Designing a minibinder against a Bacteroidota response regulator

The target is a Bacteroidota response regulator, or possibly one domain of it: MKILIIEDDKIKIERLSNFLETHVIVTKESFQSGMSELKRDHEEYDLLILDMTIPLWEKGLNDLGGNYEQFGGEKILREMKRRKIFLPTILFTMFDVFPTKEGNLTFDEINAIFKDLFTSFYIGAVFYNANEDNWQIDMSDLILELEK

The starting binder has 94 residues: GKSVEVNAAVDDEDGTIYLFVFYHDEDDDDTVFLPGVTNGVSKDFVKKTIPKIAKKLLKVFEKVNVDDLDSLELTKDSITVIYDDGSTVTVDLN

Folding the sequences together gives this model.
């Protein structure tokens, strides 16, 4: 498969790339670069692996003002839906609490909400614990579901 | 309600200024993103103008089908909103 990864954590990128070594991997490290790639070339990919928290822009750009948003991954999913970019997507995140205006959501709650909101392309979510490898089983299970 | 969020950043290497515009419709739980570029404006101008850009764009986005929008461009005198088909709507900043 050709897999797009939108993730800014170098350690998570390295672990994903090693785990997915039999695939072609392209990595983007921000909302800006990730959305640009999706707009231009999404049809070249088989899968998106997406972190929930990514910076709005990559290193090398300096902030001139405005509000930084913590949940850039959700904005990617919403833009994909609006632009009809139906690239199968797996969320890959280390967070199990997701703040909203109405309170905090758990990992399972946000996963259920995204399955409902993004039914055309959202596959599911994998919880990443840096000290464990169990995310590999969950990731393999979701990738196997996609290939069916 | 409805709102517009405008963020901006500059590339240190070539001085290019980027805009990241979000249109929020909280009643429909919907958010639209529009990337933007600038032409002929300084960092200080952009930084000072963010609130005005947000106000002007809110009025535009309430009048158009935002699903058809691709991007935008800022000059010192105007904001140009660019549709997927390449057509445009230009709004005076002043």
């Amino acid at each position: 498969m050709k897999i797009l990864i939108i993730e800014d954590d170098k350690i998570k990128i390295e672990r994903l790339s090693n785990f997915l070594e039999t695939h072609v991997i392209v990595t983007k490290e921000s909302f800006q670069s990730g959305m640009s790639e999706l707009k231009r070339d999404h049809e070249e990919y088989d899968l998106l692996i997406l972190d929930m928290t990514i910076p709005l822009w990559e290193k090398g750009l300096n902030d001139l003002g405005g509000n930084y948003e913590q949940f850039g991954g959700e904005k990617i999913l919403r833009e994909m839906k609006r632009r009809k970019i139906f690239l199968p997507t797996i969320l890959f995140t280390m967070f199990d609490v997701f703040p909203t205006k109405e309170g905090n959501l758990t990992f399972d709650e946000i996963n259920a909400i995204f399955k409902d909101l993004f039914t055309s392309f959202y596959i599911g979510a994998v919880f990443y614990n840096a000290n464990e490898d169990n995310w590999q089983i969950d990731m393999s299970d979701l990738i196997l579901e996609l290939e069916k | 309600g409805k709102s517009v969020e405008v963020n901006a950043a500059v590339d240190d290497e070539d001085g290019t200024i980027y805009l990241f515009v979000f249109y929020h419709d909280e009643d429909d739980d919907d958010t639209v993103f529009l990337p933007g570029v600038t032409n002929g404006v300084s960092k200080d101008f952009v930084k000072k103008t963010i609130p005005k850009i947000a106000k002007k764009l809110l009025k535009v986005f309430e009048k158009v089908n935002v699903d058809d929008l691709d991007s935008l461009e800022l000059t010192k005198d105007s904001i140009t909103v660019i549709y997927d088909d390449g057509s445009t709507v230009t709004v005076d900043l002043n």

The site has two parts. The binder's first strand pairs with the target's backbone around Asn62, Leu64 and Gly65, near the hydrophobic Leu56, Trp57 and Leu61. Its third strand and a later loop meet a helical target surface carrying Phe31, Glu79 and the basic Lys39, Lys75, Arg78, Arg82 and Arg83. All structures and outcomes here are model predictions, untested by experiment. Each candidate is built from, and compared with, the best design so far, called the incumbent.

What does Ala8Gln + Thr31Tyr do? Ala8 makes backbone hydrogen bonds with target Leu64 and Gly65 and packs against Leu64, while Thr31 only grazes target Arg78 and Glu79. Predicted binding is weaker. Tyr31 gains a hydrogen bond to target Lys75, but Gln8 loses the backbone pairing and nearby contacts with Leu64 fall away, suggesting that disruption of the strand outweighs the gain.

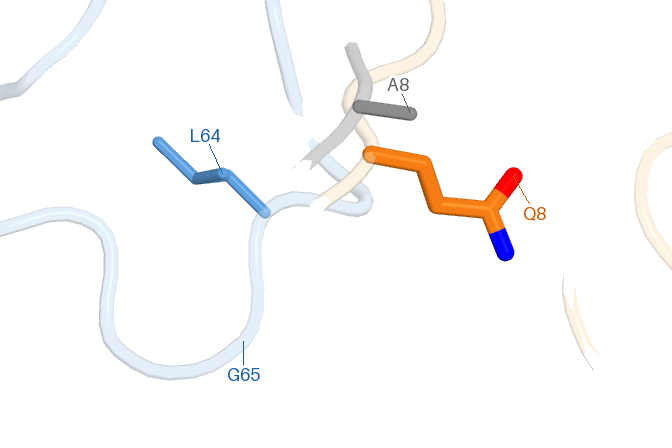
Ala8Gln beside target Leu64 and Gly65, with the old side chain gray, the new one orange and target residues blue. Only one of the repeated predictions is pictured each time, with dashes for its possible hydrogen bonds; some don't hold up in repeat predictions, and the text doesn't count them.

How about Lys43Arg, where the lysine rests against target Leu64? Predicted binding is essentially unchanged, and the incumbent stays. Arginine makes the same contact, probably because both residues offer a long hydrocarbon stem.

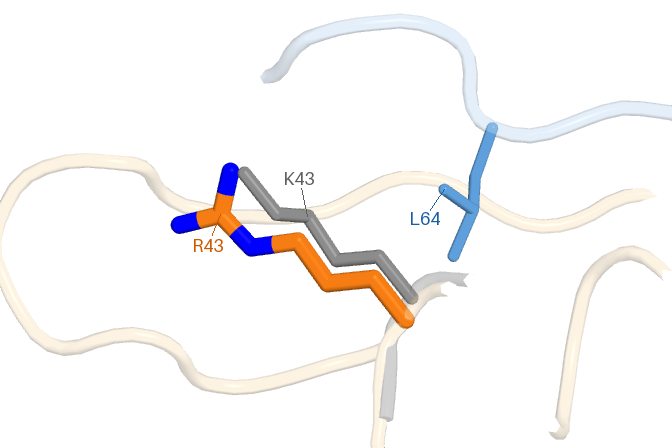
Lys43Arg next to target Leu64.

What happens with His24Phe + Leu69Asn? His24 brushes target Lys75, and Leu69 hydrogen-bonds to target Arg82 through its backbone. This candidate is a poorer predicted binder. It has no reliably modelled placement on the target, so contacts cannot explain the result.

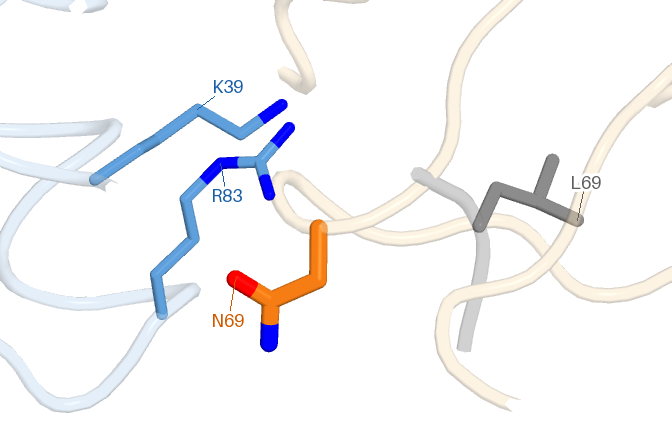
Leu69Asn, overlaid on the earlier design's pose, with target Lys39 and Arg83.

What comes of Pro35Gln, at a third-strand position just within reach of target Lys39 and Arg83? Predicted binding is stronger, and this becomes the incumbent. Gln35 packs against target Gln32 and hydrogen-bonds to it. That contact may help, as may removing a proline, which is often awkward in a strand.

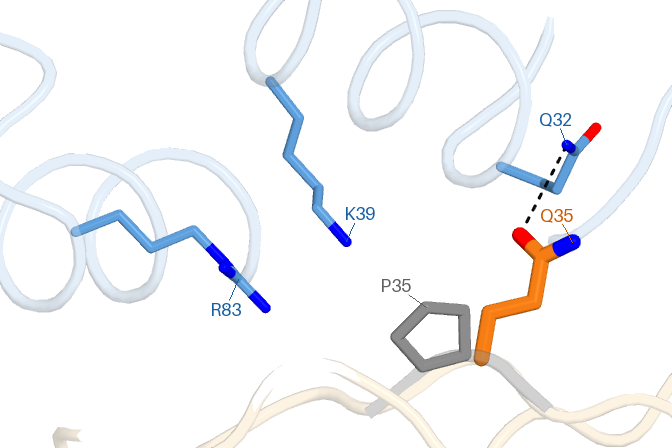
Pro35Gln with target Gln32, Lys39 and Arg83.

Next, how does Asp12Asn + Tyr18Val fare? Asp12 hydrogen-bonds to target Asn62, and Tyr18 lies against target Leu61. Predicted binding is much weaker. Asn12 keeps its bond and adds others to target Gly60, whereas Val18 makes no lasting contact. Losing the aromatic cover over Leu61 is a plausible cause, though neither substitution is tried alone.

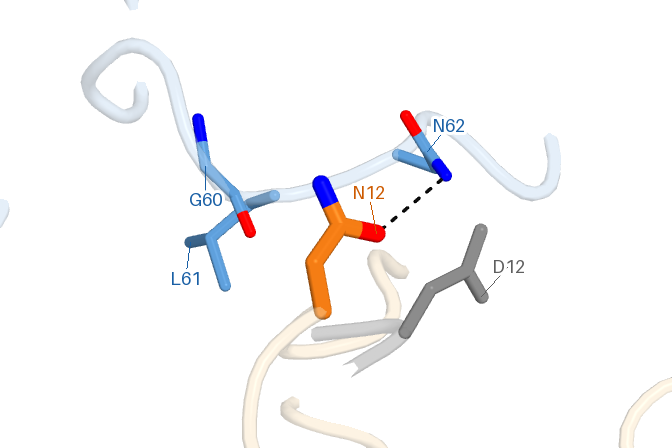
Asp12Asn near target Gly60, Leu61 and Asn62.

What about Asn7Ser? In the incumbent, Asn7 packs against target Leu56, Gly66 and Tyr68 and hydrogen-bonds to the backbone of target Asn67 and Tyr68. Predicted binding holds about level, and the substitution is not kept. Serine retains only the bond to Asn67, so a small polar side chain seems sufficient here.

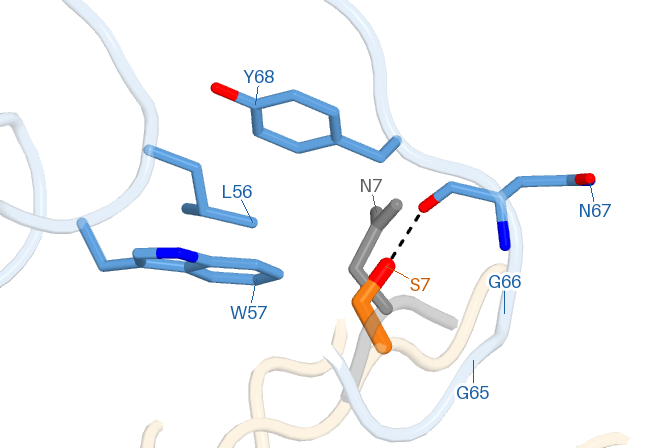
Asn7Ser among target Leu56, Trp57 and Gly65 through Tyr68.

Where does Thr31Leu + Lys47Met lead? Thr31 now sits against target Arg78, and Lys47 skims target Leu64. The result is a poorer predicted binder. Leu31 adds packing on target Lys75 and Met47 settles against Leu64, while binder Asn7 and Phe22 lose touch with target Tyr68. These shifts offer no clear explanation.

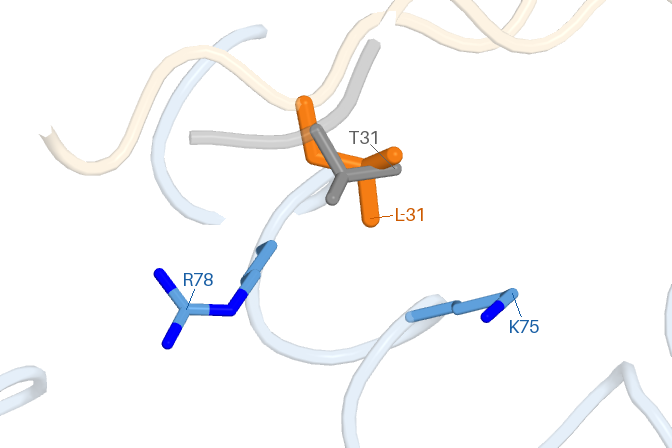
Thr31Leu with target Lys75 and Arg78.

How does the binder respond to Asn7Leu + Glu26Asp? Asn7 holds the backbone of target Asn67 and Tyr68, and Glu26 forms a salt bridge with target Lys101. Predicted binding comes out weaker. Leucine still packs there but cannot make side-chain hydrogen bonds, and the shorter Asp26 hardly reaches Lys101. Either loss could be responsible.

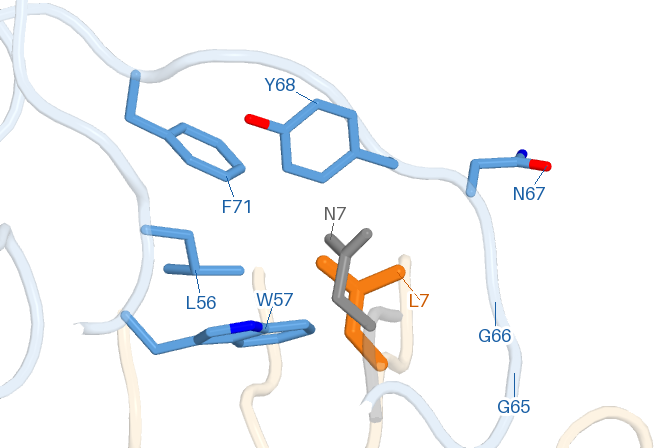
Asn7Leu with surrounding target residues, including Leu56, Gly66, Asn67 and Tyr68.

What follows from Asp12Lys + Lys43Leu, replacing the residues that bond to target Asn62 and pack on target Leu64, respectively? Predicted binding is weaker than the incumbent's. Lys12 rests on target Gly60 without the hydrogen bond, Leu43 leaves Leu64, and binder Asn7 also loses contacts. The first strand may be less securely seated.

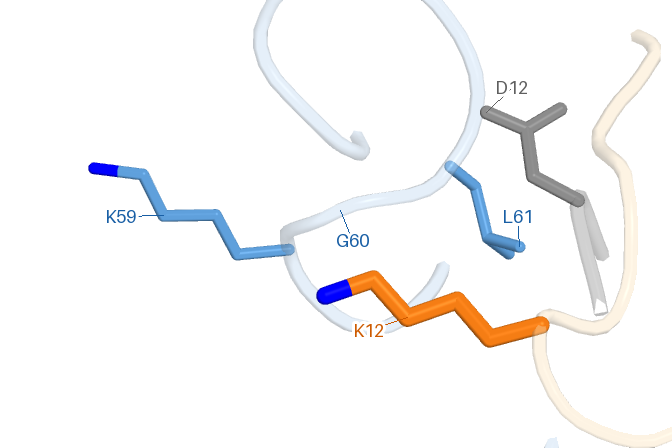
Asp12Lys near target Lys59, Gly60 and Leu61, with the old binder overlaid on the new pose.

What is the effect of Val6Ile + Phe33Leu? Val6 lightly touches target Gly65 through Asn67. Phe33 packs against target Phe31, Met35 and Glu79, and its backbone bonds to target Glu79 and Arg82. This pair makes a poorer predicted binder. Ile6 remains peripheral, and Leu33 keeps the backbone bonds but misses Met35, perhaps filling the patch less well than a ring.

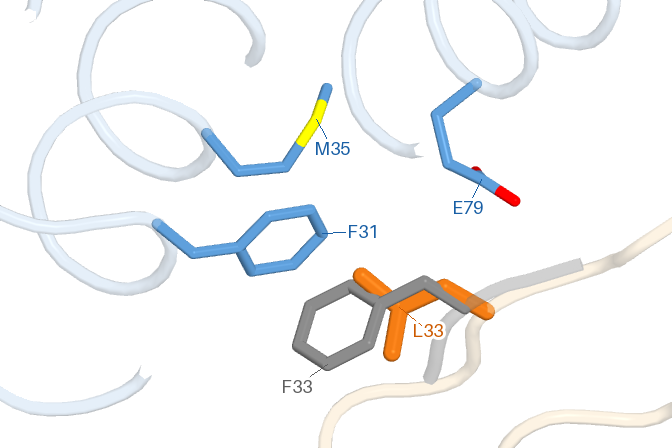
Phe33Leu against target Phe31, Met35 and Glu79.

And Phe33Arg + Val46Met, which changes that same ring along with a valine on the fringe of target Leu64? Predicted binding is far weaker, and the complex cannot be modelled with confidence. A charge may be ill suited to the partly hydrophobic patch, but no contacts are available to support that reading.

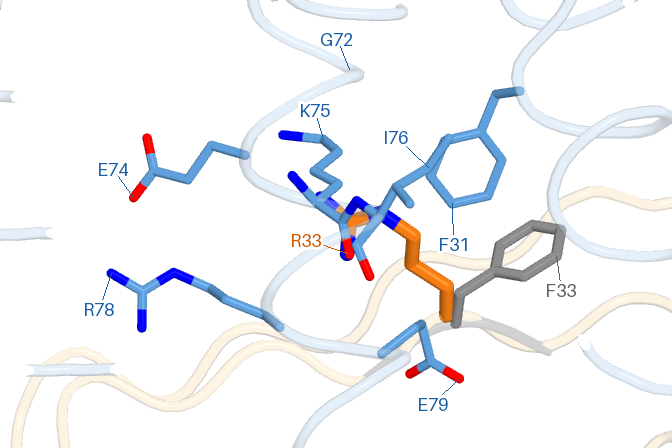
Phe33Arg, overlaid on the earlier design's pose, near target Phe31, Lys75, Arg78 and Glu79.

What does Glu5Asn + Phe33Tyr bring? Glu5 sits close to the like-charged target Glu69, and Phe33 covers target Phe31, Met35 and Glu79. The candidate is a better predicted binder and takes over as incumbent. Asn5 removes the charge pairing, while Tyr33 preserves the ring's packing and adds a backbone bond to target Arg83. Relieved repulsion and a better seated strand could each contribute.

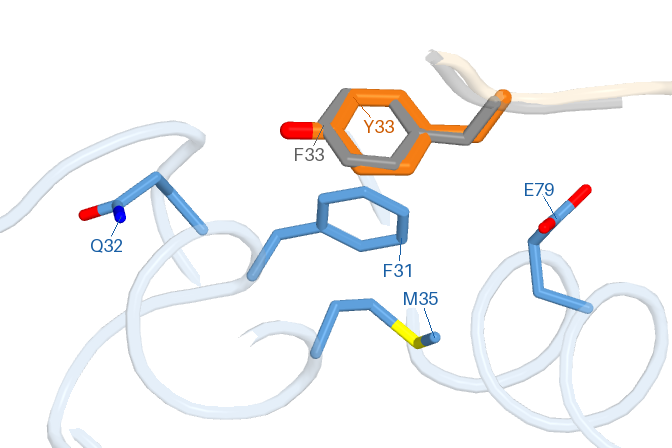
Phe33Tyr with target Phe31, Gln32, Met35 and Glu79.

How does Leu34His play out, given that the leucine makes only glancing contact with target Arg82 and Arg83? Predicted binding is much weaker. His34 scarcely meets the target, but binder Leu69 loses its bond to Arg82 and binder Asp70 loses both its salt bridge and backbone bond to Arg83. A new salt bridge from binder Asp67 to Arg82 does not compensate. Leu34 probably helps position this part of the binder.

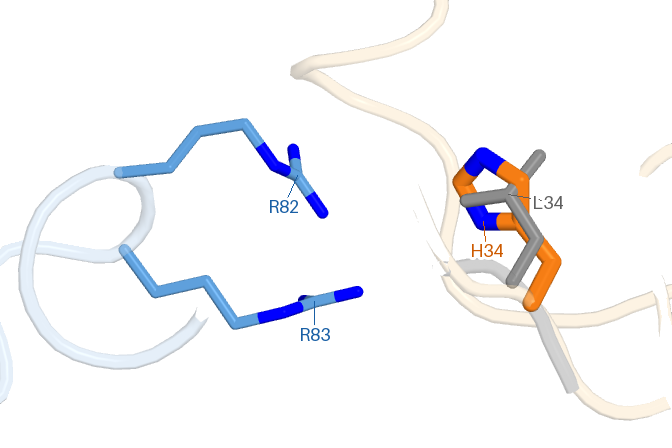
Leu34His beside target Arg82 and Arg83.

What of Asp30Glu + Asp67Leu? Asp30 has no persistent target contact, while Asp67 packs on target Arg82 and bonds to it through the backbone. Predicted binding is about the same, so the incumbent stands. Glu30 stays clear of the target and Leu67 reproduces both contacts, suggesting that the charge at 67 is dispensable.

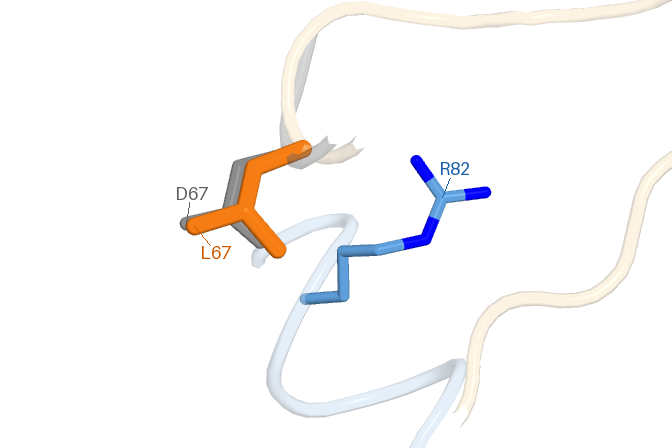
Asp67Leu next to target Arg82.

How does Val10Leu + Phe20Ala turn out? Val10 pairs with the backbone of target Asn62 and packs on target Leu64, and Phe20 contacts target Gln32, Leu56 and Trp57. Predicted binding is stronger, making this the new incumbent. Leu10 keeps valine's contacts, and Ala20 still meets Leu56 and Trp57. Binder Asn5 gains a hydrogen bond to target Asn67, though binder Gln35 loses its bond to Gln32. A smaller residue at 20 may let the sheet settle, or leucine may fit better at 10; the pair cannot separate these ideas.

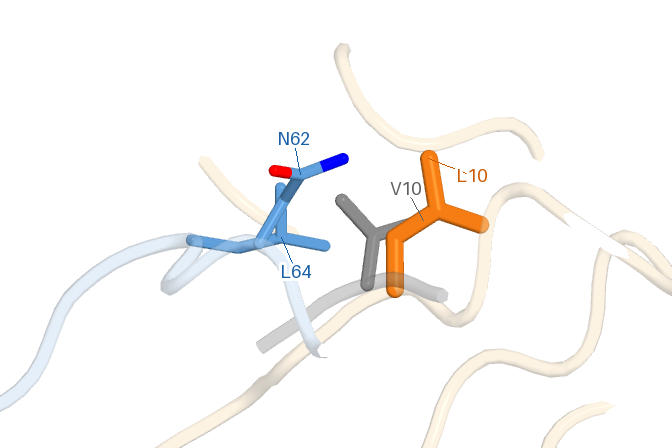
Val10Leu with target Asn62 and Leu64.

What happens under Val66Ala + Asp70Phe? The backbone of Val66 bonds to target Arg82, and Asp70 forms salt bridges with target Lys39 and Arg83 plus a backbone bond to Arg83. This is a far poorer predicted binder. Phe70 merely packs on Lys39, Ala66 loses its bond, and binder Tyr33 lets go of both arginines. Removing an acid from between two positive charges is a likely cause, although Ala66 may share the blame.

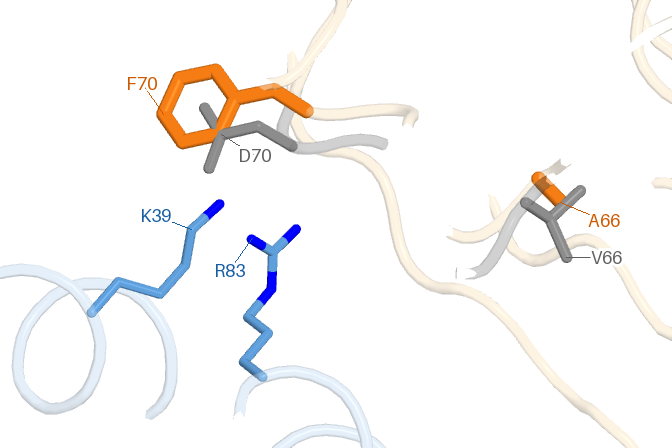
Asp70Phe and Val66Ala, shown with target Lys39 and Arg83.

The best design carries Glu5Asn + Val10Leu + Phe20Ala + Phe33Tyr + Pro35Gln. It is a far better predicted binder than the start, with a confidently modelled interface.

Its sequence is: GKSVNVNAALDDEDGTIYLAVFYHDEDDDDTVYLQGVTNGVSKDFVKKTIPKIAKKLLKVFEKVNVDDLDSLELTKDSITVIYDDGSTVTVDLN

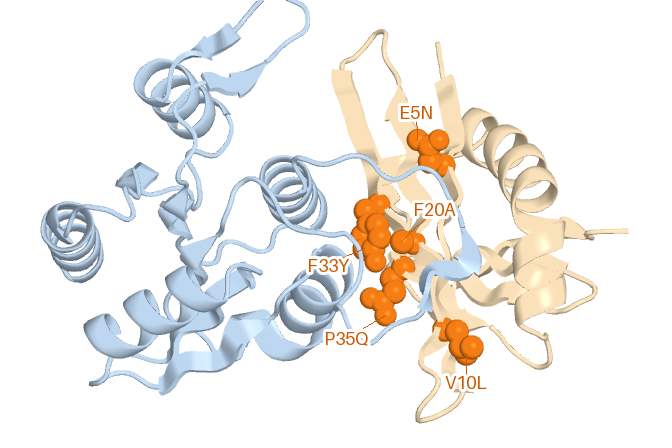
The final complex, with the target pale blue, the binder pale orange and side chains that differ from the start as orange spheres.

Along the binder's first strand, the predictions favor intact backbone pairing with target Asn62 through Gly65: a neutral residue at 5, a small polar one at 7, alanine at 8, an aliphatic side chain at 10 and a hydrogen-bonding partner for Asn62 at 12. Aromatics at binder positions 18 and 22 cover the target's hydrophobic residues, while alanine suffices at 20 alongside Leu10. Lysine or arginine serves at 43.

On the helical surface, they favor an aromatic ring at binder position 33, leucine at 34, glutamine over proline at 35, and acids at 29 and 70 facing target Arg78, Lys39 and Arg83. They argue against histidine at 34 and, less firmly because those substitutions came in pairs, against bulk at 8 or 31, shrinking 18, and losing the ring at 33 or the charge at 70.